The target is a transcriptional regulator-like protein from Paenibacillus larvae.

Target sequence: MAHEMWELYSRVAQSAALGDVRAWAKLDLTMPQLKILLILSKKEASIGHLADLLDTTMPSMTGIIDRLEKLELVERTVSVEDRRSTLVRMTPKSRELIANLYSSGHGKFEQIMSMMSPLEREMVDLGLRIFVQALERYQEEPANSVHRTGAAFIK

Starting minibinder sequence: SLSFMDYMIFGLIVQELANELTDDGKEVLFRADSAYEAGDYDKAEDILDDAIKSDVPKDDKKKILNFFSDDDEDYLENVYDAIDKHNN

Structure prediction before any mutation:
Amino acid sequence: MAHEMWELYSRVAQSAALGDVRAWAKLDLTMPQLKILLILSKKEASIGHLADLLDTTMPSMTGIIDRLEKLELVERTVSVEDRRSTLVRMTPKSRELIANLYSSGHGKFEQIMSMMSPLEREMVDLGLRIFVQALERYQEEPANSVHRTGAAFIK
Amino acid sequence: SLSFMDYMIFGLIVQELANELTDDGKEVLFRADSAYEAGDYDKAEDILDDAIKSDVPKDDKKKILNFFSDDDEDYLENVYDAIDKHNN
């Protein structure tokens, strides 16, 4: 059940949000590297914050960031507010990859939706709303508010 | 921190990696990813350890273990050496 649902989810994500994901895949990014880039696509972050989010140590995160910097996907900068704090942000190279993915994915999603009858669209809409509502409930539980950061928030 | 769209993109990239694998490699990748996403890190590690010992092609093993690695190059070399020794 969970594997079959995960496989369906993955196929929908591949089909519904198809952009230049093959360019991303060819970079052979590790799971944490990919997650870091997705986090940074929204806002630059300190290495300490990234370490907390991915439930890992500062030395381990520093090593991961070093590899991403070598790939020219992130760059370091010094925090204006704390000069001992290193901020990490996406480079123009990785920002372009993200931008291309989103723009082409939206267009494909609309084309796929146009292949469905009005009734089929209503059923998909209901399914997505149910999934989002469950995700929101999951994220609101105290045990899950720091998912993937590994920080114990229940004491 | 990861939005719904981020999870969709993540799943998309996992599927693209799967497209480069044999059917046996796909099974390992998806089982391990499912365990990681569920937070069952012990199960995920067991799946990967079993994969090293399995008949899954060497190239598939290396791609999968690289994807789930967050370690330095010394760790990755040790894992690749273990894969090479088992398949040879």

Every structure and binding outcome here comes from prediction rather than measurement.

## Positions 36 and 41

Q: What impact does swapping the binder's tyrosine 36 to valine and tyrosine 41 to aspartate have on binding strength?

A: Predicted strength is about the same, so the starting design remains the parent sequence, the best so far and the basis for the next variant. In helix 2, Tyr36 rests against target Met31, while Tyr41 in helix 3 grazes target Arg148. Both replacements lie against target Phe153 instead, apparently an even trade.

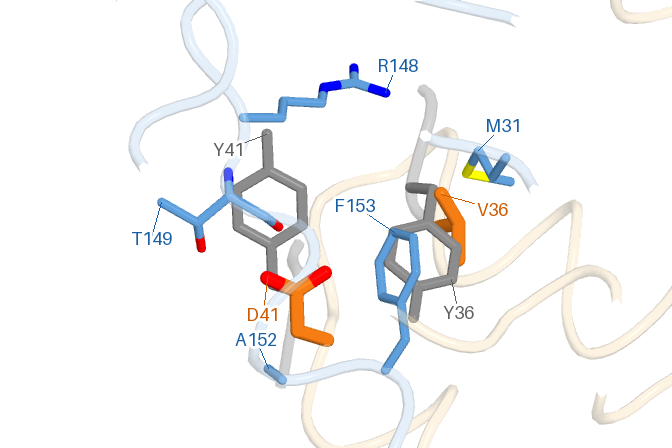
Tyrosine 36 to valine and tyrosine 41 to aspartate, with old side chains gray, new ones orange and target residues, including Met31, Arg148 and Phe153, blue. In every panel, a dashed line is a polar contact in that particular model; only those that persist from model to model count as bonds in the text.

## Position 10

Q: Is my colleague right that swapping phenylalanine 10 to isoleucine makes binding poorer?

A: No, the variant is predicted to bind more strongly, and it becomes the parent sequence. This helix 1 position keeps its contacts with target Met31 and Lys35 and exchanges Leu34 for Leu38. A compact, branched side chain may fit this largely nonpolar patch better than a ring. The gain comes even though binder Glu37 loses its salt bridge to target Arg148.

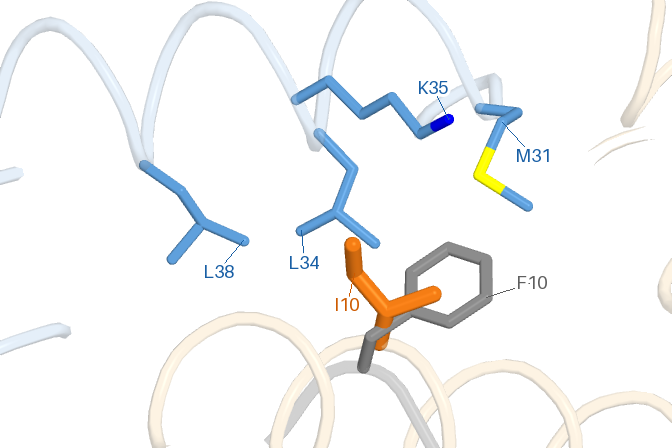
Phenylalanine 10 to isoleucine, beside target Met31, Leu34, Lys35 and Leu38.

## Positions 12 and 68

Q: How does swapping leucine 12 to histidine and phenylalanine 68 to glutamate alter recognition of the target?

A: Predicted recognition worsens, and neither swap is kept. Leu12 in helix 1 nestles among target Ala13, Gln14, Leu18 and Val21. Histidine hydrogen-bonds to the Gln14 backbone but packs less widely. In helix 4, Glu68 gives up the ring's contact with target Met31. Putting polar groups on greasy surfaces probably hurts, though either swap could be responsible.

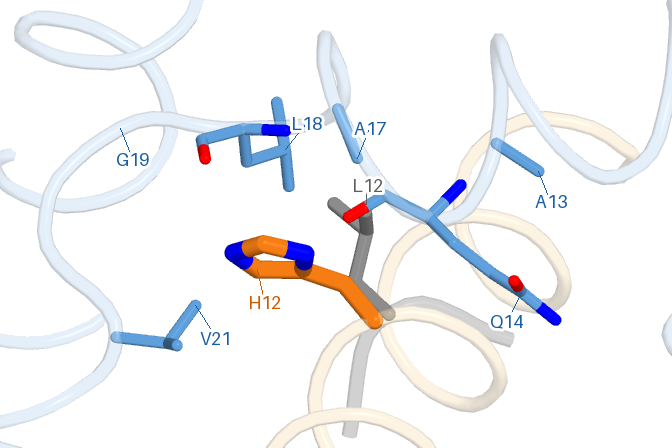
Leucine 12 to histidine, near target Ala13, Gln14, Leu18 and Val21.

## Positions 6 and 16

Q: Does the variant with aspartate 6 to asparagine and glutamate 16 to valine outperform the parent sequence?

A: No, it is predicted to underperform badly and is set aside. In the parent's helix 1, Asp6 touches target Leu38 and forms a salt bridge with Lys42, while Glu16 lies against target Val21 and Ala25. The variant cannot be placed reliably on the target, so its contacts are unknown. Losing the charge pair is a plausible cause, but the swaps are not tested separately.

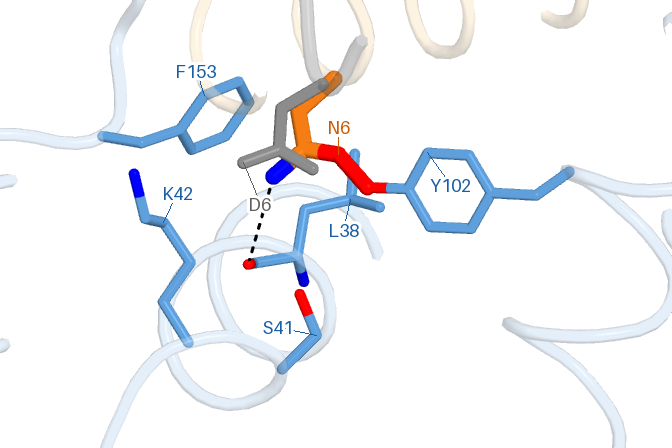
Aspartate 6 to asparagine, with target Leu38, Lys42 and Tyr102.

## Position 4

Q: In which direction, if any, does swapping phenylalanine 4 to methionine move binding?

A: Computed binding moves in neither direction, and the parent sequence stays. Phe4 in helix 1 meets target Phe131 and Leu135, whereas methionine only brushes target Gly150 and Ala151. The binder repositions and brings its Met8 against target Ala13, which may offset the loss.

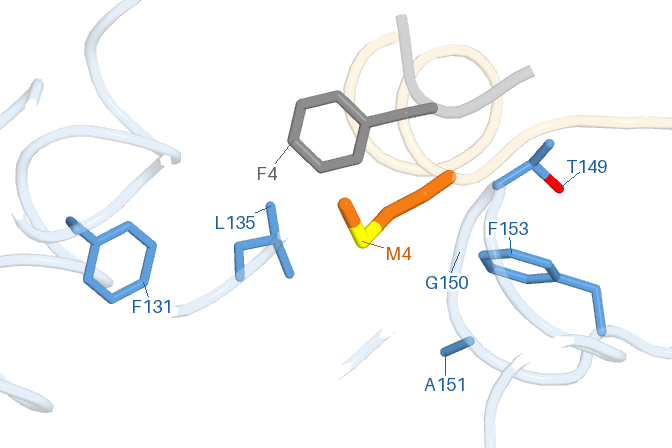
Phenylalanine 4 to methionine, with target Phe131, Leu135, Gly150 and Ala151.

## Position 38

Q: How would swapping alanine 38 to isoleucine change engagement with the target?

A: Modelled engagement is essentially unchanged, so alanine stays. Although the binder shifts, neither side chain at this helix 2 position holds a lasting contact with the target, and the added bulk seems to have nothing to grip.

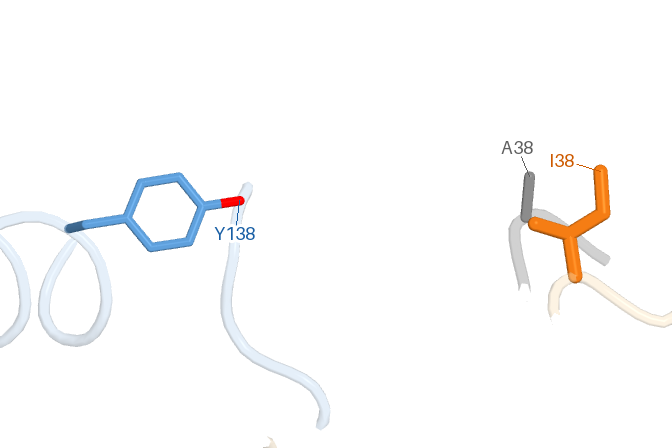
Alanine 38 to isoleucine, with target Tyr138.

## Positions 65 and 71

Q: What does swapping leucine 65 to methionine and aspartate 71 to glycine do to binding strength?

A: Predicted strength increases, and both swaps enter the parent sequence. Position 65 in helix 4 has no stable target contact either way. Loop residue Asp71 hydrogen-bonds to target Gln33 and pairs with Arg67, both of which glycine merely skims. The backbone of binder Asp70 gains a hydrogen bond to that arginine. Glycine may let the loop settle more comfortably, but the contacts alone do not explain the gain.

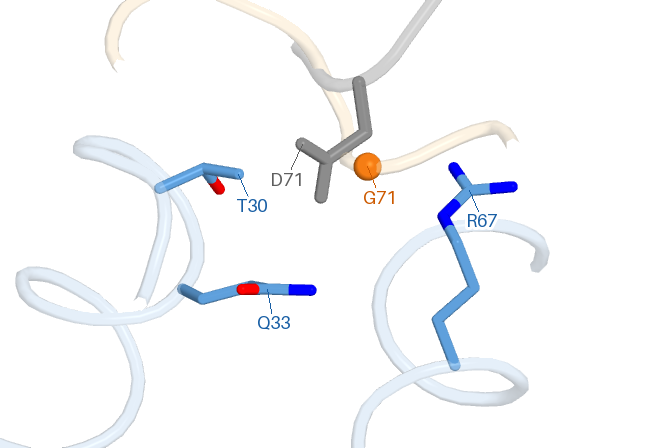
Aspartate 71 to glycine, near target Thr30, Gln33 and Arg67.

## Positions 13 and 68

Q: My colleague expects poorer binding from swapping isoleucine 13 to tryptophan and phenylalanine 68 to tyrosine. Do you agree?

A: Yes, predicted binding is weaker, and the parent sequence stands. Ile13 in helix 1 sits against target Trp24 and Leu34. Tryptophan also reaches target Ala25 and Leu29, hydrogen-bonding to the latter's backbone, and Tyr68 picks up target Met31. However, the binder moves, and its Leu2 and Phe67 lose target Lys35 and Thr30 respectively. The extra bulk may win local contacts at the expense of the overall fit.

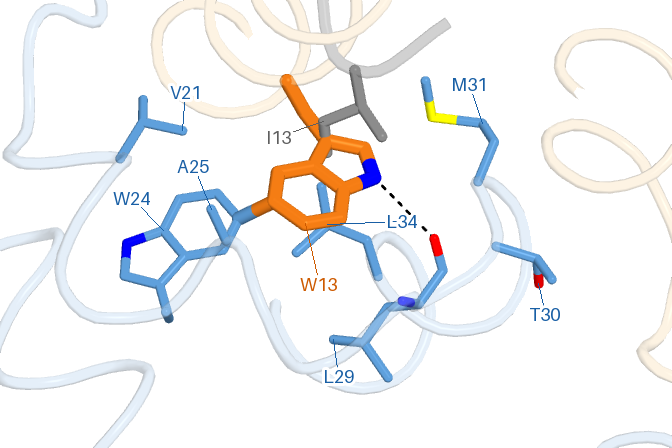
Isoleucine 13 to tryptophan, among target Trp24, Ala25, Leu29 and Leu34.

## Position 73

Q: Does swapping glutamate 73 to glycine alter how the binder recognises the target?

A: Predicted recognition is much the same, and the swap is not carried forward. Glu73 in helix 5 only grazes target Lys70, so little appears to be lost when glycine leaves that contact behind.

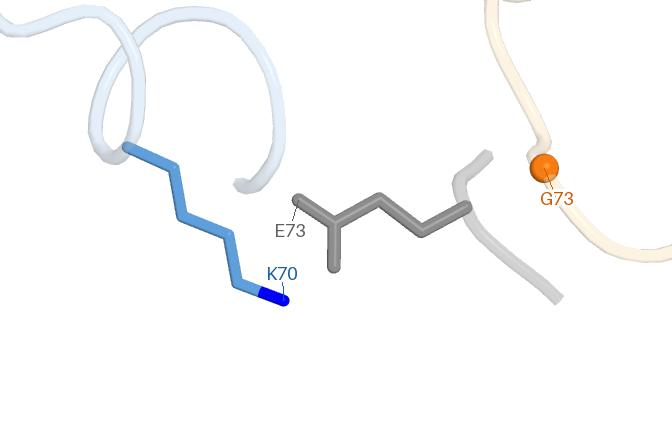
Glutamate 73 to glycine, near target Lys70.

## Positions 2 and 41

Q: Is it correct that swapping leucine 2 to tryptophan and tyrosine 41 to threonine beats the parent sequence?

A: No, computed performance is on par, and the parent is retained. Leu2, in the opening loop, leans on target Lys35 and Ile39, while Tyr41 lightly touches target Leu54 and Asp55. Neither replacement keeps a steady hold on the target, suggesting that these contacts are dispensable in this arrangement.

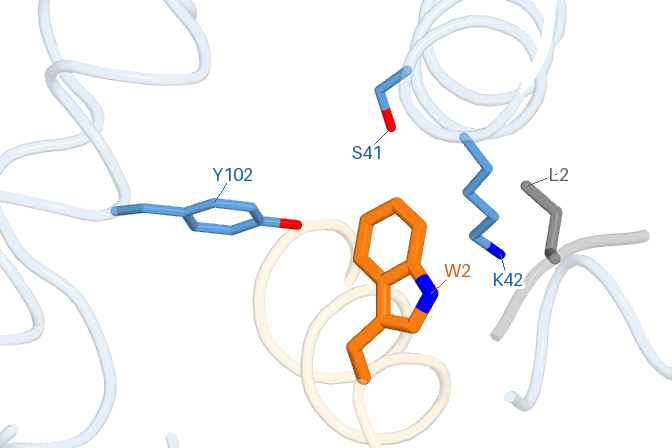
Leucine 2 to tryptophan, with the old binder overlaid on the new pose near target Ser41, Lys42 and Tyr102.

## Positions 68 and 69

Q: Which way does binding go on swapping phenylalanine 68 to tryptophan and serine 69 to leucine?

A: Downward: predicted binding deteriorates, and both swaps are dropped. Phe68 has no persistent target contact in this parent, and loop residue Ser69 makes a backbone hydrogen bond to target Thr30. Both replacements reach target Phe153, and tryptophan also meets Met31. The Ser69 bond disappears, as does the one from binder Asp70's backbone to target Arg67. Although Asp70 now bonds to target Thr30, disturbing this loop may cost more than the new packing repays.

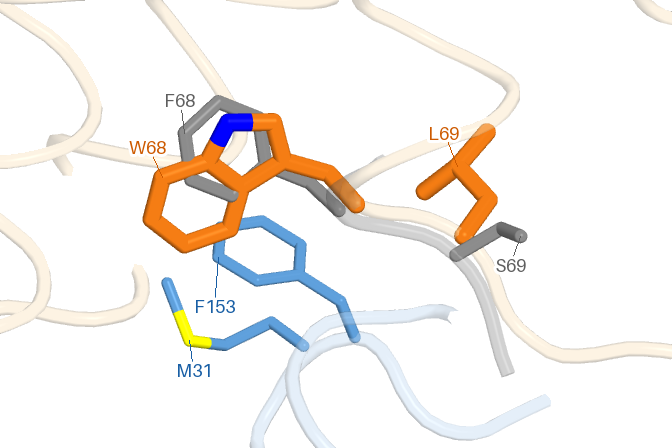
Phenylalanine 68 to tryptophan and serine 69 to leucine, with the old binder overlaid on the new pose beside target Met31 and Phe153.

## Positions 1 and 72

Q: What would swapping serine 1 to aspartate and aspartate 72 to valine do to engagement?

A: It weakens modelled engagement, so the parent sequence stays. Both positions lie in loops. Ser1 skims target Leu53, and aspartate adds only a faint touch on Lys42. Valine loses Asp72's marginal contact with target Arg67. The binder shifts, but such slight contacts do not explain the decline.

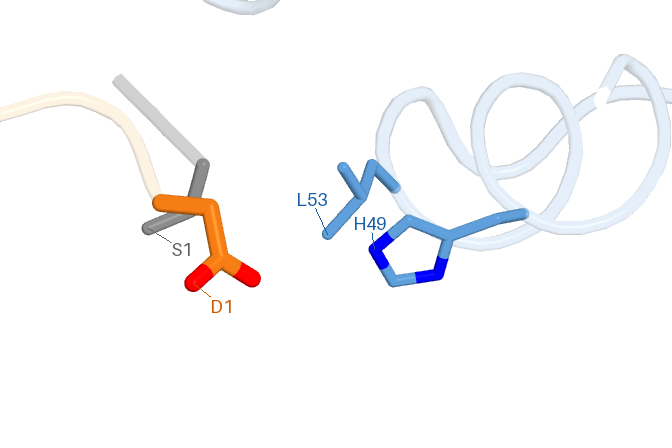
Serine 1 to aspartate, with the old binder overlaid on the new pose near target His49 and Leu53.

## Positions 41 and 66

Q: How is binding strength affected by swapping tyrosine 41 to isoleucine and asparagine 66 to tyrosine?

A: Predicted strength rises, making this variant the parent sequence. Asn66 in helix 4 hardly reaches target Asp28 and Thr30. With the binder repositioned, tyrosine lies against both and hydrogen-bonds to the Asp28 backbone. Ile41 gives up light contacts with target Leu54 and Asp55. Tyr66, offering the target loop both a flat ring and a hydroxyl, is the likelier contributor, though no variant isolates it.

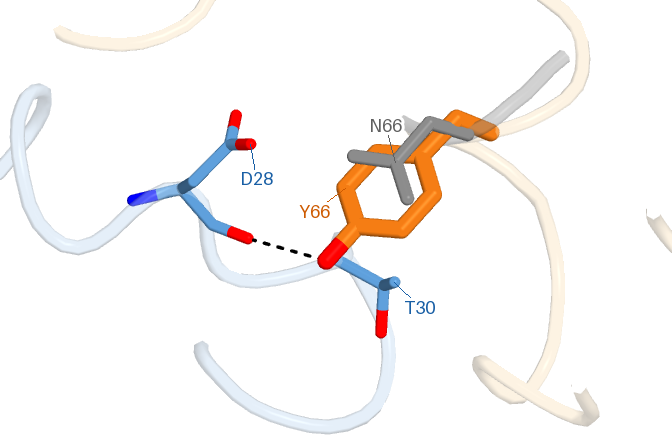
Asparagine 66 to tyrosine, beside target Asp28 and Thr30.

## Positions 13 and 67

Q: Does swapping isoleucine 13 to phenylalanine and phenylalanine 67 to aspartate weaken binding, as my colleague thinks?

A: Yes, predicted binding is far poorer, and the variant is set aside. Phe67 in helix 4 covers target Thr30, Met31 and Leu34. Aspartate keeps the backbone hydrogen bond with Met31 but loses that packing. The binder shifts, and Phe13 leaves target Val21 while gaining Leu29, Thr30 and Met31. A charge beside this nonpolar patch is probably costly, and bulk at position 13 may add to the damage.

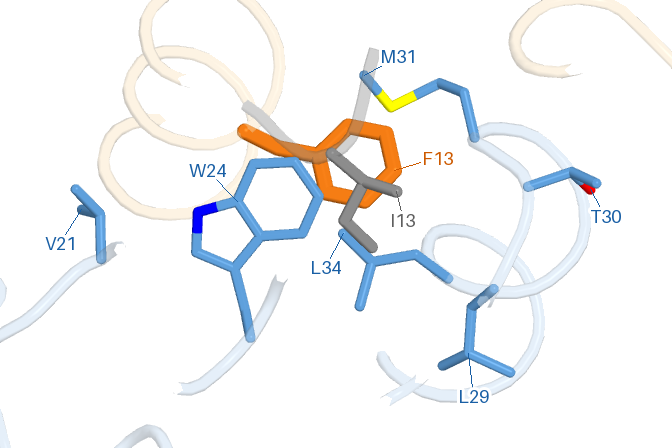
Isoleucine 13 to phenylalanine, among target Val21, Trp24, Leu29, Met31 and Leu34.

## Positions 7 and 41

Q: What happens to recognition on swapping tyrosine 7 to histidine and isoleucine 41 to tyrosine?

A: Predicted recognition improves, and both swaps join the parent sequence. Position 7 in helix 1 has no lasting target contact before or after. The binder settles differently, and the restored Tyr41, unlike isoleucine, hydrogen-bonds to target Asp55 and lies along Arg148, Gly150, Ala151 and Ala152. Binder Tyr36 and Met65 gain target Phe153 and Ile154 respectively, and binder Glu37 pairs with target Lys35. Since earlier variants lose Tyr41 without apparent penalty, its value may depend on this pose, and His7 could contribute indirectly.

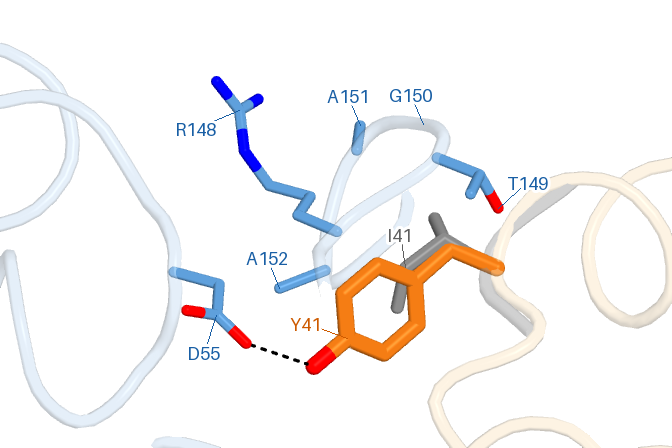
Isoleucine 41 to tyrosine, with the old binder overlaid on the new pose beside target Asp55 and Arg148 through Ala152.

## Positions 5 and 67

Q: Would the variant with methionine 5 to leucine and phenylalanine 67 to isoleucine outperform the parent sequence?

A: No, it is predicted to fall far short and is not kept. In the parent, Met5 in helix 1 contacts target Leu18 and Tyr102, and Phe67 covers target Thr30, Met31 and Leu34. The variant's placement is too uncertain to assign contacts. Both replacements are hydrophobic, which suggests that shape matters at one or both sites.

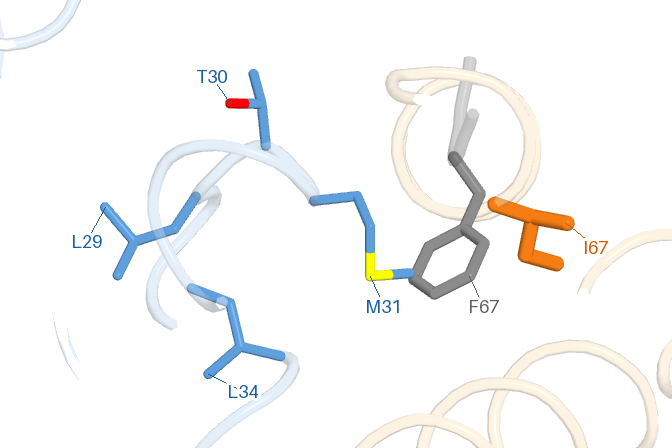
Phenylalanine 67 to isoleucine, with target Leu29, Thr30, Met31 and Leu34.

## Positions 66 and 68

Q: In which direction does swapping tyrosine 66 to glutamate and phenylalanine 68 to leucine take binding?

A: Predicted binding goes sharply downward, so the parent sequence stands. Glu66 loses tyrosine's packing and hydrogen bond at target Asp28, whose like charge may repel it. Phe68 touches target Met31 and shares a backbone hydrogen bond with Ile154, whereas leucine only brushes target Pro32. Binder Tyr36 and Asp70 also lose target Phe153. Either swap could drive the decline.

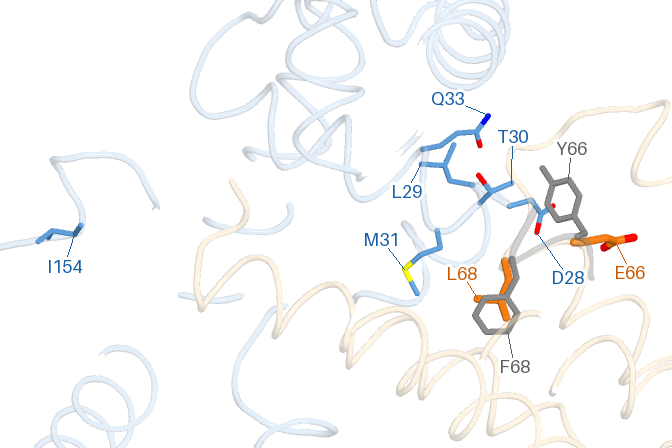
Tyrosine 66 to glutamate and phenylalanine 68 to leucine, near target Asp28, Thr30, Met31 and Ile154.

## Positions 38 and 72

Q: How would swapping alanine 38 to aspartate and aspartate 72 to glutamate change engagement?

A: Expected engagement stays about level, and neither swap is adopted. Asp38 just reaches target Val146 and His147, where alanine has no stable contact. Glu72 trades Asp72's salt bridge with target Lys155 for a light touch on Arg67, and binder Glu37 loses its bridge to target Lys35. These charge pairs seem to add little, perhaps because water competes for them.

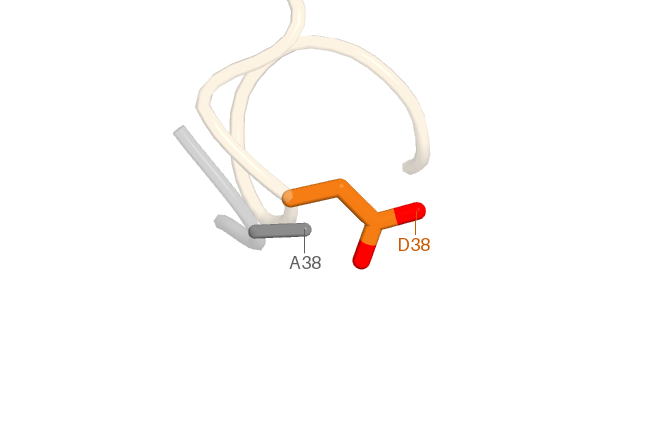
Alanine 38 to aspartate, with no target residue close enough to draw.

## The best design and what the target wants

The best design is the variant from positions 7 and 41, which has a confidently modelled interface and is predicted to bind far better than the start. Altogether it carries tyrosine 7 to histidine, phenylalanine 10 to isoleucine, leucine 65 to methionine, asparagine 66 to tyrosine and aspartate 71 to glycine.

Final sequence: SLSFMDHMIIGLIVQELANELTDDGKEVLFRADSAYEAGDYDKAEDILDDAIKSDVPKDDKKKIMYFFSDGDEDYLENVYDAIDKHNN

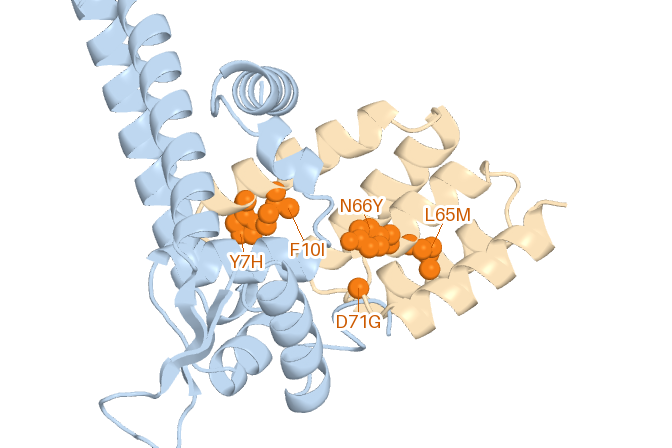
The final complex, with the target pale blue, the binder pale orange and side chains that differ from the start as orange spheres.

The predictions favor a nonpolar face on binder helix 1, where Met5, Ile9, Ile10, Leu12 and Ile13 meet target Leu18, Val21, Leu34, Leu38 and Tyr102. At its edges, binder Asp6 and Glu16 pair with target Lys42 and Arg22. Isoleucine over phenylalanine at position 10 is the only gain traced to a single swap.

They also favor aromatic Tyr66, Phe67 and Phe68 in helix 4, set against the target stretch from Asp28 to Leu34. In the following loop, which carries Gly71, binder Ser69 and Asp70 make backbone hydrogen bonds to target Thr30 and Arg67. In the final pose, binder Tyr41 spans target Asp55 and the target's C-terminal tail.

Judging from paired swaps, the predictions disfavor large rings at binder position 13, histidine at 12, replacing Phe67 or Phe68, and removing the acids at 6 and 16 together. Binder positions 2, 4, 38 and 73 tolerate the swaps tried.